The starting design was an antibody Fv set against a largely helical face of an Hpt domain-containing protein from Fusobacterium.

Target sequence: MELKDLKNVIDIDIDGSLARFGNMESFYIKFLKKFIDDKSFINLKEALENNNIDKIGEEAHTLKGVAGNLGLNKVYQYSVELMRLAKENNLAEIKEIVEKLEEEIEKVISALKNL

Starting design: VH: QVQLVQSGAEVKKPGSSVKVSCKASGGSINSFFTSWVRQAPGQGLEWMGWIFAIYDITNYAQKFQGRVIITADESSNTAYMELNSLKSEDTAVYYCAKQEMPVPGDNSQEIMGPLEIWGQGTMVTVSS VL: DIVLTQTPLSLPVSLGDQASISCRSSQSLLDSNGNNLLHWYLQKPGQSPKLLIYKASNRYSGVPDRFSGSGSGTDFTLKISRVEAEDLGVYFCSQTLNGLQLTFGAGTKLELK

The predicted pose of the binder on its target:
Amino acid sequence: MELKDLKNVIDIDIDGSLARFGNMESFYIKFLKKFIDDKSFINLKEALENNNIDKIGEEAHTLKGVAGNLGLNKVYQYSVELMRLAKENNLAEIKEIVEKLEEEIEKVISALKNL
Amino acid sequence: QVQLVQSGAEVKKPGSSVKVSCKASGGSINSFFTSWVRQAPGQGLEWMGWIFAIYDITNYAQKFQGRVIITADESSNTAYMELNSLKSEDTAVYYCAKQEMPVPGDNSQEIMGPLEIWGQGTMVTVSS
Amino acid sequence: DIVLTQTPLSLPVSLGDQASISCRSSQSLLDSNGNNLLHWYLQKPGQSPKLLIYKASNRYSGVPDRFSGSGSGTDFTLKISRVEAEDLGVYFCSQTLNGLQLTFGAGTKLELK
């Protein structure tokens, strides 16, 4: 699977992201492949298990920044919503959004593994 | 608010190496890019490189490629800059700085934002 | 590398003067979203640089409104409407359009006549 084919399987802004990486395709791919092992979502799920809302917000902020740079639009949108819900201390809705985010991240990771 | 505290001043001989630390508090080092910038006495600012600690991805200014190693330790919430093969021209104040990541609806195009928060600086003197 | 040229390199003033500092880029700093990725820092004597203006015209938290930034593309200006003693120091512009090779202007020293 070539880089351009990712947009056929996930919601990703490749052209905008390449511009952010100085049009250096190899560096953009390097960052994308690191997302496969992204610790911020793993840490976010752990924080949820411990009901640590402040930590959920911190990891969502990191994930938002990563997703925004990589053009992962749905991951970005869920991360923004998690930051808002963390500020509201709304643990029930946090759990709902984390489930949706996990599904999207699994889809993204599956696509990135074929890159 | 994130704060960055750097290690103390160092005096080094030519040909040796220096490793400067930058400890973050008030936030995780995994949540931002950490840049290193130096300033020779009476001179301007010179960007050396950055690290994105959570992915262990570094990027160096071409001038310092091969001499600089930027690392981070998540458990101590600390970034490090090591400069090898020191010369008298490397005498400078070395700064770490938190670089902002893109925020929604404001600046989603840039890889990183401005150098928002700076450490206090570390004087490194290279002399015989 | 994107080259930033600041003028003047030294700007002598009296307190209360209006001051204007220019930063010219070797290429456009305008991104596809219409943001100018040009930032201004102030380094007061003996201190670390501090962020003053980001994305050409946005004042950072705590920065007095006598500071304003303007410009687009390749030409940018920092203005101080009434210089105070605490404004003395060296002003640097910097760009993050190329996030892989950040660069600074040479600096403009704002100093008393």

Every structure and effect described here was computed, not measured. Residues are numbered sequentially along each chain rather than by an antibody scheme.

The heavy chain made most of the contacts. Its Phe33, Trp50, Phe52, Tyr55 and Ile57 gathered around target Phe31, with Tyr55 also hydrogen bonding to target Asp38 and the Lys34 backbone. Heavy CDR3 reached target Arg20, Phe21, Thr62 and Gly65, while light Leu100 rested on target Met24 and Phe27. Each round altered the best design so far, called the parent.

## Round 1

Changing heavy tyrosine 55 to phenylalanine and asparagine 59 to serine made the modelled interaction much weaker. The variant could not be placed with confidence. Phenylalanine lacks the hydroxyl that probably bonded to target Asp38, a plausible cause, although Asn59, which had no steady target contact, changed too.

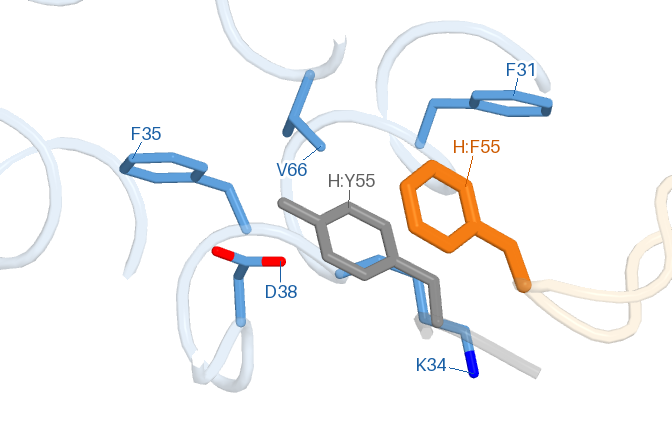
Heavy tyrosine 55 to phenylalanine near target Phe31, Lys34 and Asp38, with the old side chain gray, the new one orange and target residues blue. Here and below, any dashes link polar atoms that lie close in one sampled model; the text counts only contacts that most of the models share.

## Round 2

With heavy glutamine 109 to serine and isoleucine 111 to leucine, the design was predicted to bind more tightly and became the parent. Ser109 gave up a backbone hydrogen bond to target Arg20, and Leu111 kept the packing on target Phe21 but not Arg20. Heavy Phe33 also slipped off target Phe31. These losses do not explain the gain.

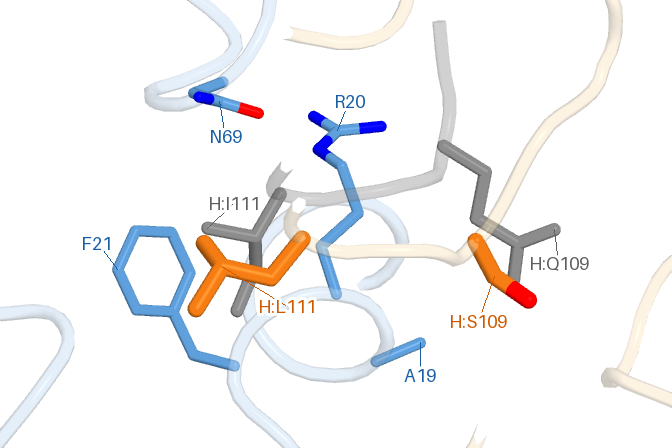
Heavy isoleucine 111 to leucine and glutamine 109 to serine beside target Arg20 and Phe21.

## Round 3

Heavy asparagine 30 to threonine and phenylalanine 33 to asparagine together underperformed in silico. Position 30 still only grazed target Thr62, while position 33 lost its faint contact with target Asn69. Heavy Tyr55 gained packing on target Phe35. Removing an aromatic ring may have left the neighbouring loops less well supported.

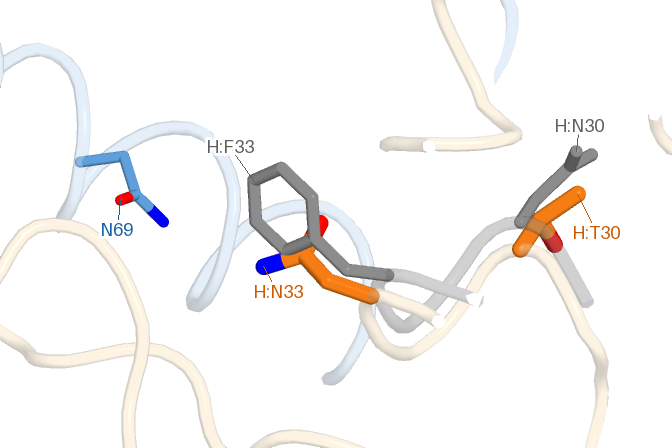
Heavy asparagine 30 to threonine and phenylalanine 33 to asparagine, shown with target Asn69.

## Round 4

Heavy serine 31 to arginine, isoleucine 57 to arginine and glutamate 110 to leucine were predicted to be very harmful as a set. No reliable pose emerged. In the parent, Ser31 lay against target Thr62, Glu110 brushed target Arg20 and Asn69, and Ile57 packed on target Phe27, Lys30, Phe31 and Lys34. A positive charge beside those lysines seems a poor fit, though any of the changes could have contributed.

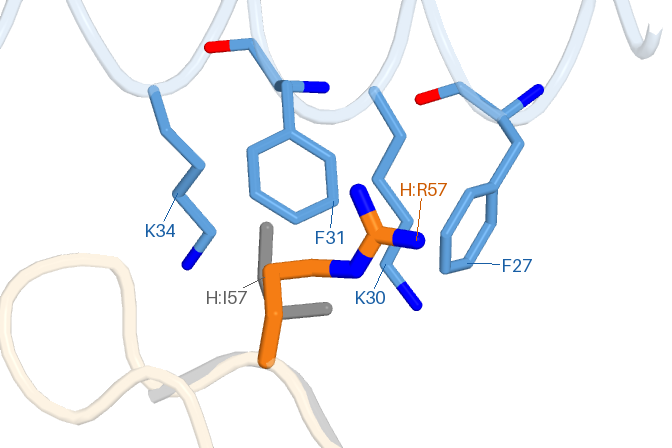
Heavy isoleucine 57 to arginine, laid onto the parent's pose among target Phe27, Lys30, Phe31 and Lys34.

## Round 5

After heavy isoleucine 54 to leucine and tyrosine 55 to tryptophan, the design was predicted to bind worse. Leu54 stayed on the fringe of the interface. Trp55 reached further, to target Phe35 and Leu70, and still bonded to Asp38, but the hydrogen bond to the Lys34 backbone disappeared. Heavy Ile57 also left target Lys30. The larger ring may have bought its extra contact at the cost of fit.

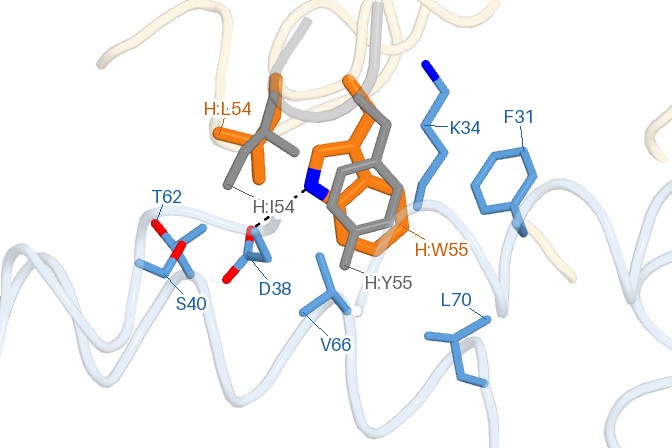
Heavy tyrosine 55 to tryptophan and isoleucine 54 to leucine near target Phe31, Lys34, Asp38 and Leu70.

## Round 6

The modelled interaction weakened sharply with heavy serine 31 to leucine and isoleucine 57 to threonine. The model found no convincing placement. Threonine offers less nonpolar surface to the target's Phe27 and Phe31, and leucine may have crowded target Thr62. As in round 4, positions 31 and 57 changed together, so their effects cannot be separated.

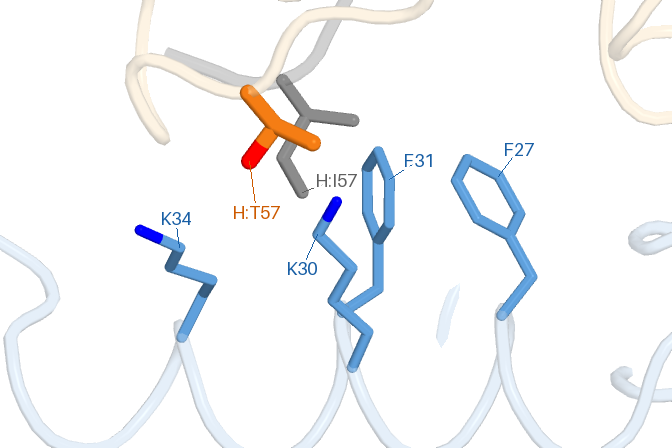
Heavy isoleucine 57 to threonine beside target Phe27, Lys30, Phe31 and Lys34.

## Round 7

Heavy isoleucine 54 to leucine, heavy serine 108 to glycine and light asparagine 98 to glutamine outperformed the parent in silico and were carried forward. Leu54 only skimmed target Asp38, Ser40, Thr62 and Val66, and neither Gly108 nor Gln98 held a steady contact. The gains came elsewhere: heavy Phe33 returned to target Phe31, heavy Met101 reached target Val66, and heavy Leu111 met target Asn69. The loops may have settled into a closer fit.

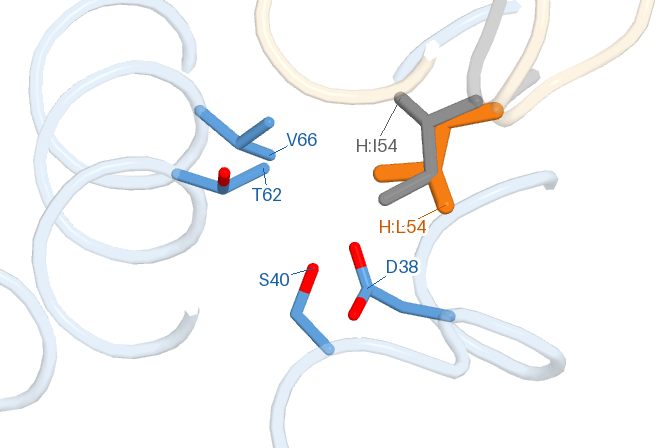
Heavy isoleucine 54 to leucine near target Asp38, Ser40, Thr62 and Val66.

## Round 8

A variant with heavy isoleucine 57 to valine, heavy glutamate 110 to arginine and light leucine 100 to threonine was predicted to bind more weakly. The shorter Val57 lost target Phe27 and Lys30, and heavy Trp50 came off target Phe31. Arg110 bonded to the backbone of target Ala19, and Thr100 added target Met24 to its contact with Phe27, but these apparently did not make up for the thinner packing.

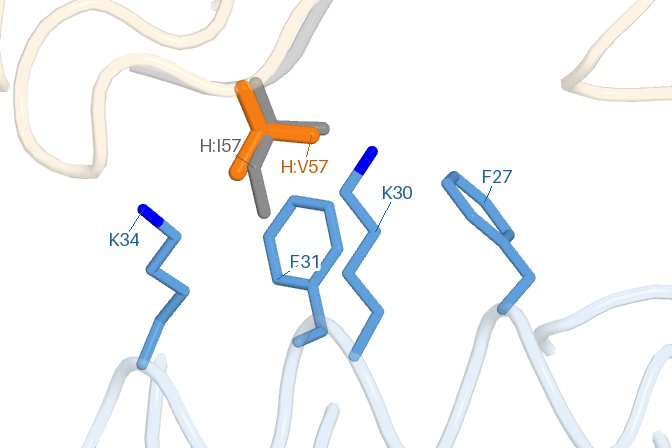
Heavy isoleucine 57 to valine against target Phe27, Lys30, Phe31 and Lys34.

## Round 9

Pairing heavy tyrosine 55 to phenylalanine with methionine 101 to proline left the design predicted to bind far worse. Its position on the target was uncertain, as with Phe55 in round 1, which adds to the case for the hydroxyl. Proline could also have bent heavy CDR3 and undone the packing of Met101 on target Gly65 and Val66.

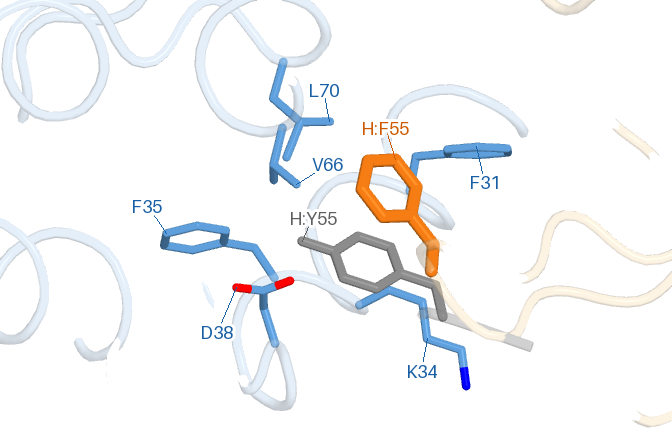
Heavy tyrosine 55 to phenylalanine near target Phe31, Lys34, Asp38 and Val66.

## Round 10

Heavy asparagine 30 to valine with isoleucine 57 to valine underperformed badly in silico. Position 30 lost its slight touch on target Thr62. Val57 kept target Phe27 this time but again missed Lys30, and heavy Trp50 again left target Phe31. The repetition suggests that isoleucine's extra carbon helps seat this cluster, though the contacts hardly explain so large a drop.

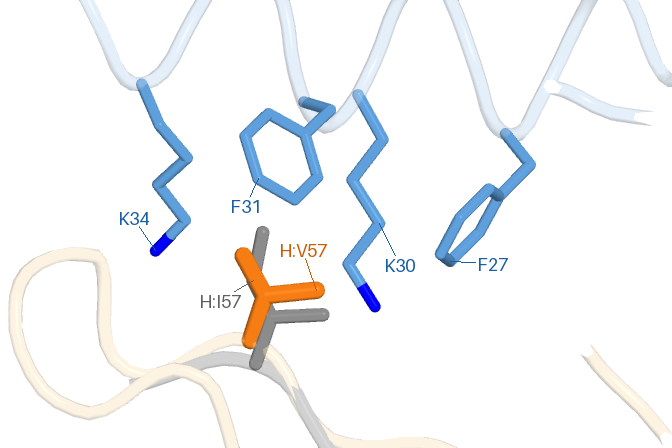
Heavy isoleucine 57 to valine alongside target Phe27, Lys30, Phe31 and Lys34.

## Round 11

Changing heavy phenylalanine 52 to leucine and leucine 111 to valine made the modelled interaction far weaker. Leu52 held target Phe31 but no longer reached Val66. Val111 packed on target Arg20 and Phe21, but lost Asn69 and the parent's backbone-to-backbone hydrogen bond with Arg20. Light Leu100 gained target Phe21, while heavy Trp50 lost target Phe31. Both smaller side chains probably filled their spaces less well.

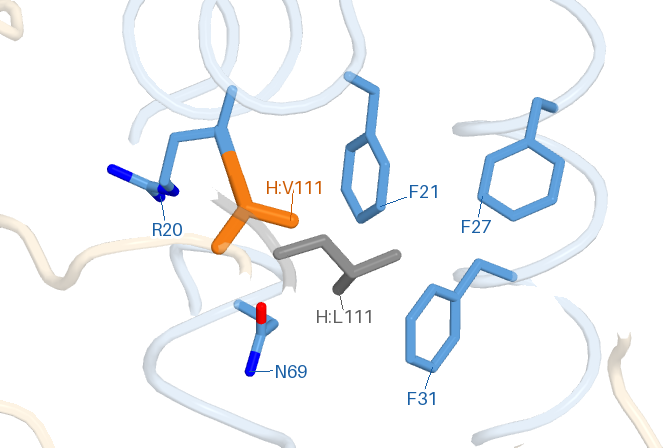
Heavy leucine 111 to valine near target Arg20, Phe21 and Asn69.

## Round 12

Light serine 32 to threonine and leucine 100 to tyrosine were predicted to be harmless, with no clear gain, so the parent stayed. Thr32 grazed target Ala19 as serine had. Tyr100 lay on target Met24 instead of Phe27, and heavy Ile57 also lost Phe27. This edge seems able to trade one nonpolar contact for another.

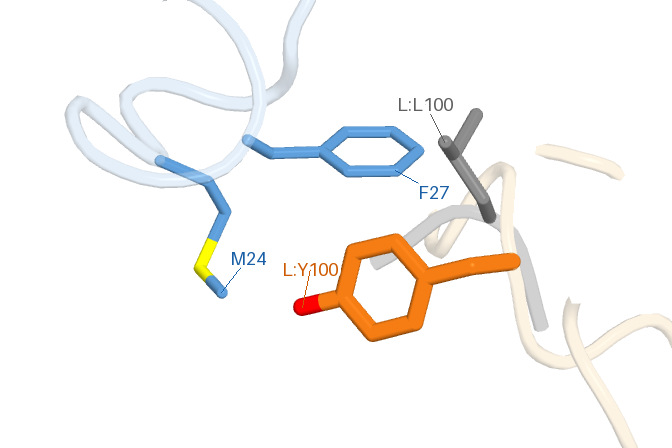
Light leucine 100 to tyrosine beside target Met24 and Phe27.

## Round 13

With heavy tyrosine 55 to histidine, serine 109 to histidine and glutamate 110 to arginine, the design was predicted to bind much more weakly. His55 preserved the hydrogen bonds to target Lys34 and Asp38 but stopped packing on Phe31, Asp38 and Val66, suggesting that polar bonds alone are not enough here. His109 made no lasting contact, and Arg110 pressed against target Arg20, bringing like charges together.

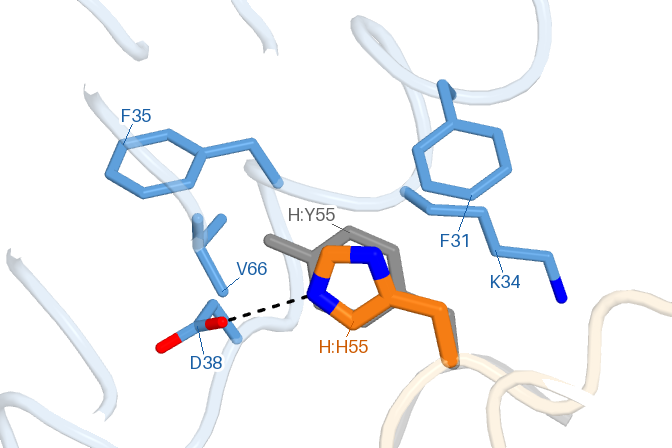
Heavy tyrosine 55 to histidine near target Phe31, Lys34, Asp38 and Val66.

## Round 14

Heavy leucine 54 to isoleucine and proline 104 to isoleucine were together predicted to be harmful. Ile54 packed on target Ser40, Ile104 kept target Gly68 and added Tyr76, and heavy Pro102 gained target Asn69. However, heavy Met101 lost target Val66. Giving up proline's rigidity may have cost more than the new contacts supplied.

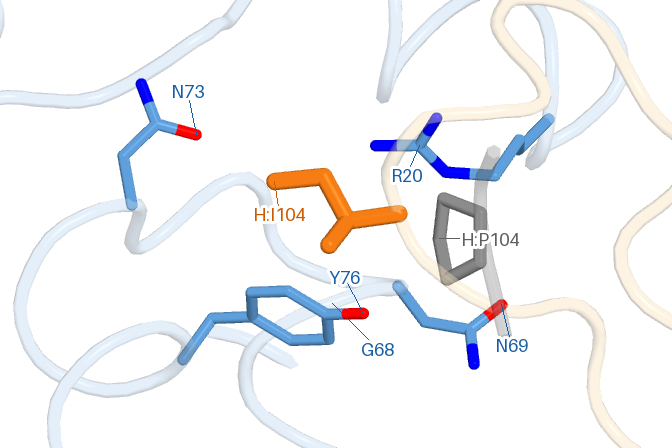
Heavy proline 104 to isoleucine near target Gly68, Asn69 and Tyr76.

## Round 15

The modelled interaction grew stronger with heavy serine 109 to glutamate and light glutamine 98 to histidine, and both were kept. Where serine had only brushed target Arg20, Glu109 formed a salt bridge and a backbone hydrogen bond with it. His98 came to rest on target Gly22. Heavy Asp106 gained a salt bridge with target Lys64, heavy Met101 reached target Asn69, and heavy Leu111 picked up target Phe27 as heavy Ile57 released it. Charge pairing is a likely contributor, though neither change was tested alone.

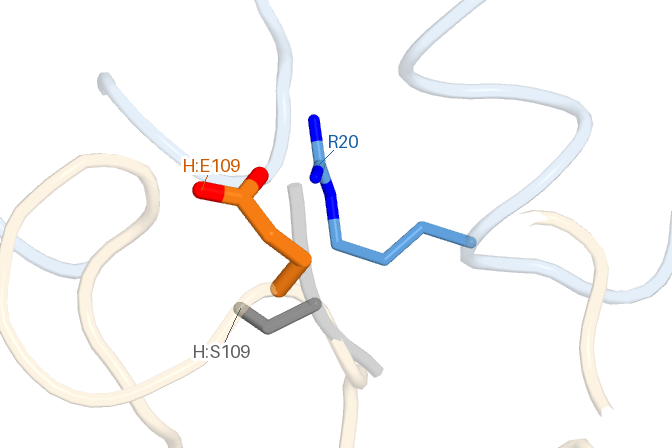
Heavy serine 109 to glutamate beside target Arg20.

## What this target wants

The round 15 design was the best overall, with a confidently modelled interface, and was predicted to bind far better than the start. It differed by heavy Leu54, Gly108, Glu109 and Leu111, and light His98.

Final design: VH: QVQLVQSGAEVKKPGSSVKVSCKASGGSINSFFTSWVRQAPGQGLEWMGWIFALYDITNYAQKFQGRVIITADESSNTAYMELNSLKSEDTAVYYCAKQEMPVPGDNGEELMGPLEIWGQGTMVTVSS VL: DIVLTQTPLSLPVSLGDQASISCRSSQSLLDSNGNNLLHWYLQKPGQSPKLLIYKASNRYSGVPDRFSGSGSGTDFTLKISRVEAEDLGVYFCSQTLHGLQLTFGAGTKLELK

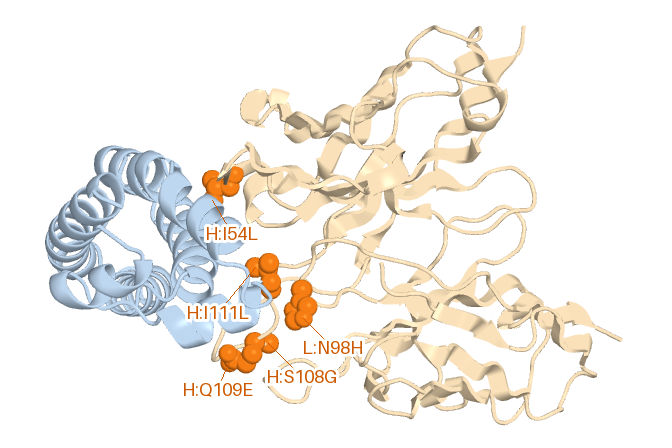
The final complex, with the target pale blue, the binder pale orange and side chains that differ from the start as orange spheres.

Because changes always came in groups, each preference is an inference. The predictions favor an aromatic and aliphatic cluster around target Phe31, built from heavy Phe33, Trp50, Phe52, Tyr55 and Ile57. Tyrosine suits position 55 because it combines ring packing with hydrogen bonds to target Lys34 and Asp38, and isoleucine gives position 57 nonpolar bulk beside target Lys30.

In heavy CDR3, they favor Met101 across target Gly65, Val66 and Asn69, Pro104 on target Gly68, and Leu111 against target Phe21 and Phe27. Acidic side chains suit the target's positive charges: heavy Glu109 paired with Arg20, heavy Asp106 with Lys64, and heavy framework Glu74 with Lys39. Light position 100 appears to accept either leucine or tyrosine.

The predictions argue against replacing heavy Tyr55, shrinking the nonpolar residues at heavy 52, 57 and 111, enlarging heavy Ser31, or putting arginine near the target's Arg20, Lys30 and Lys34.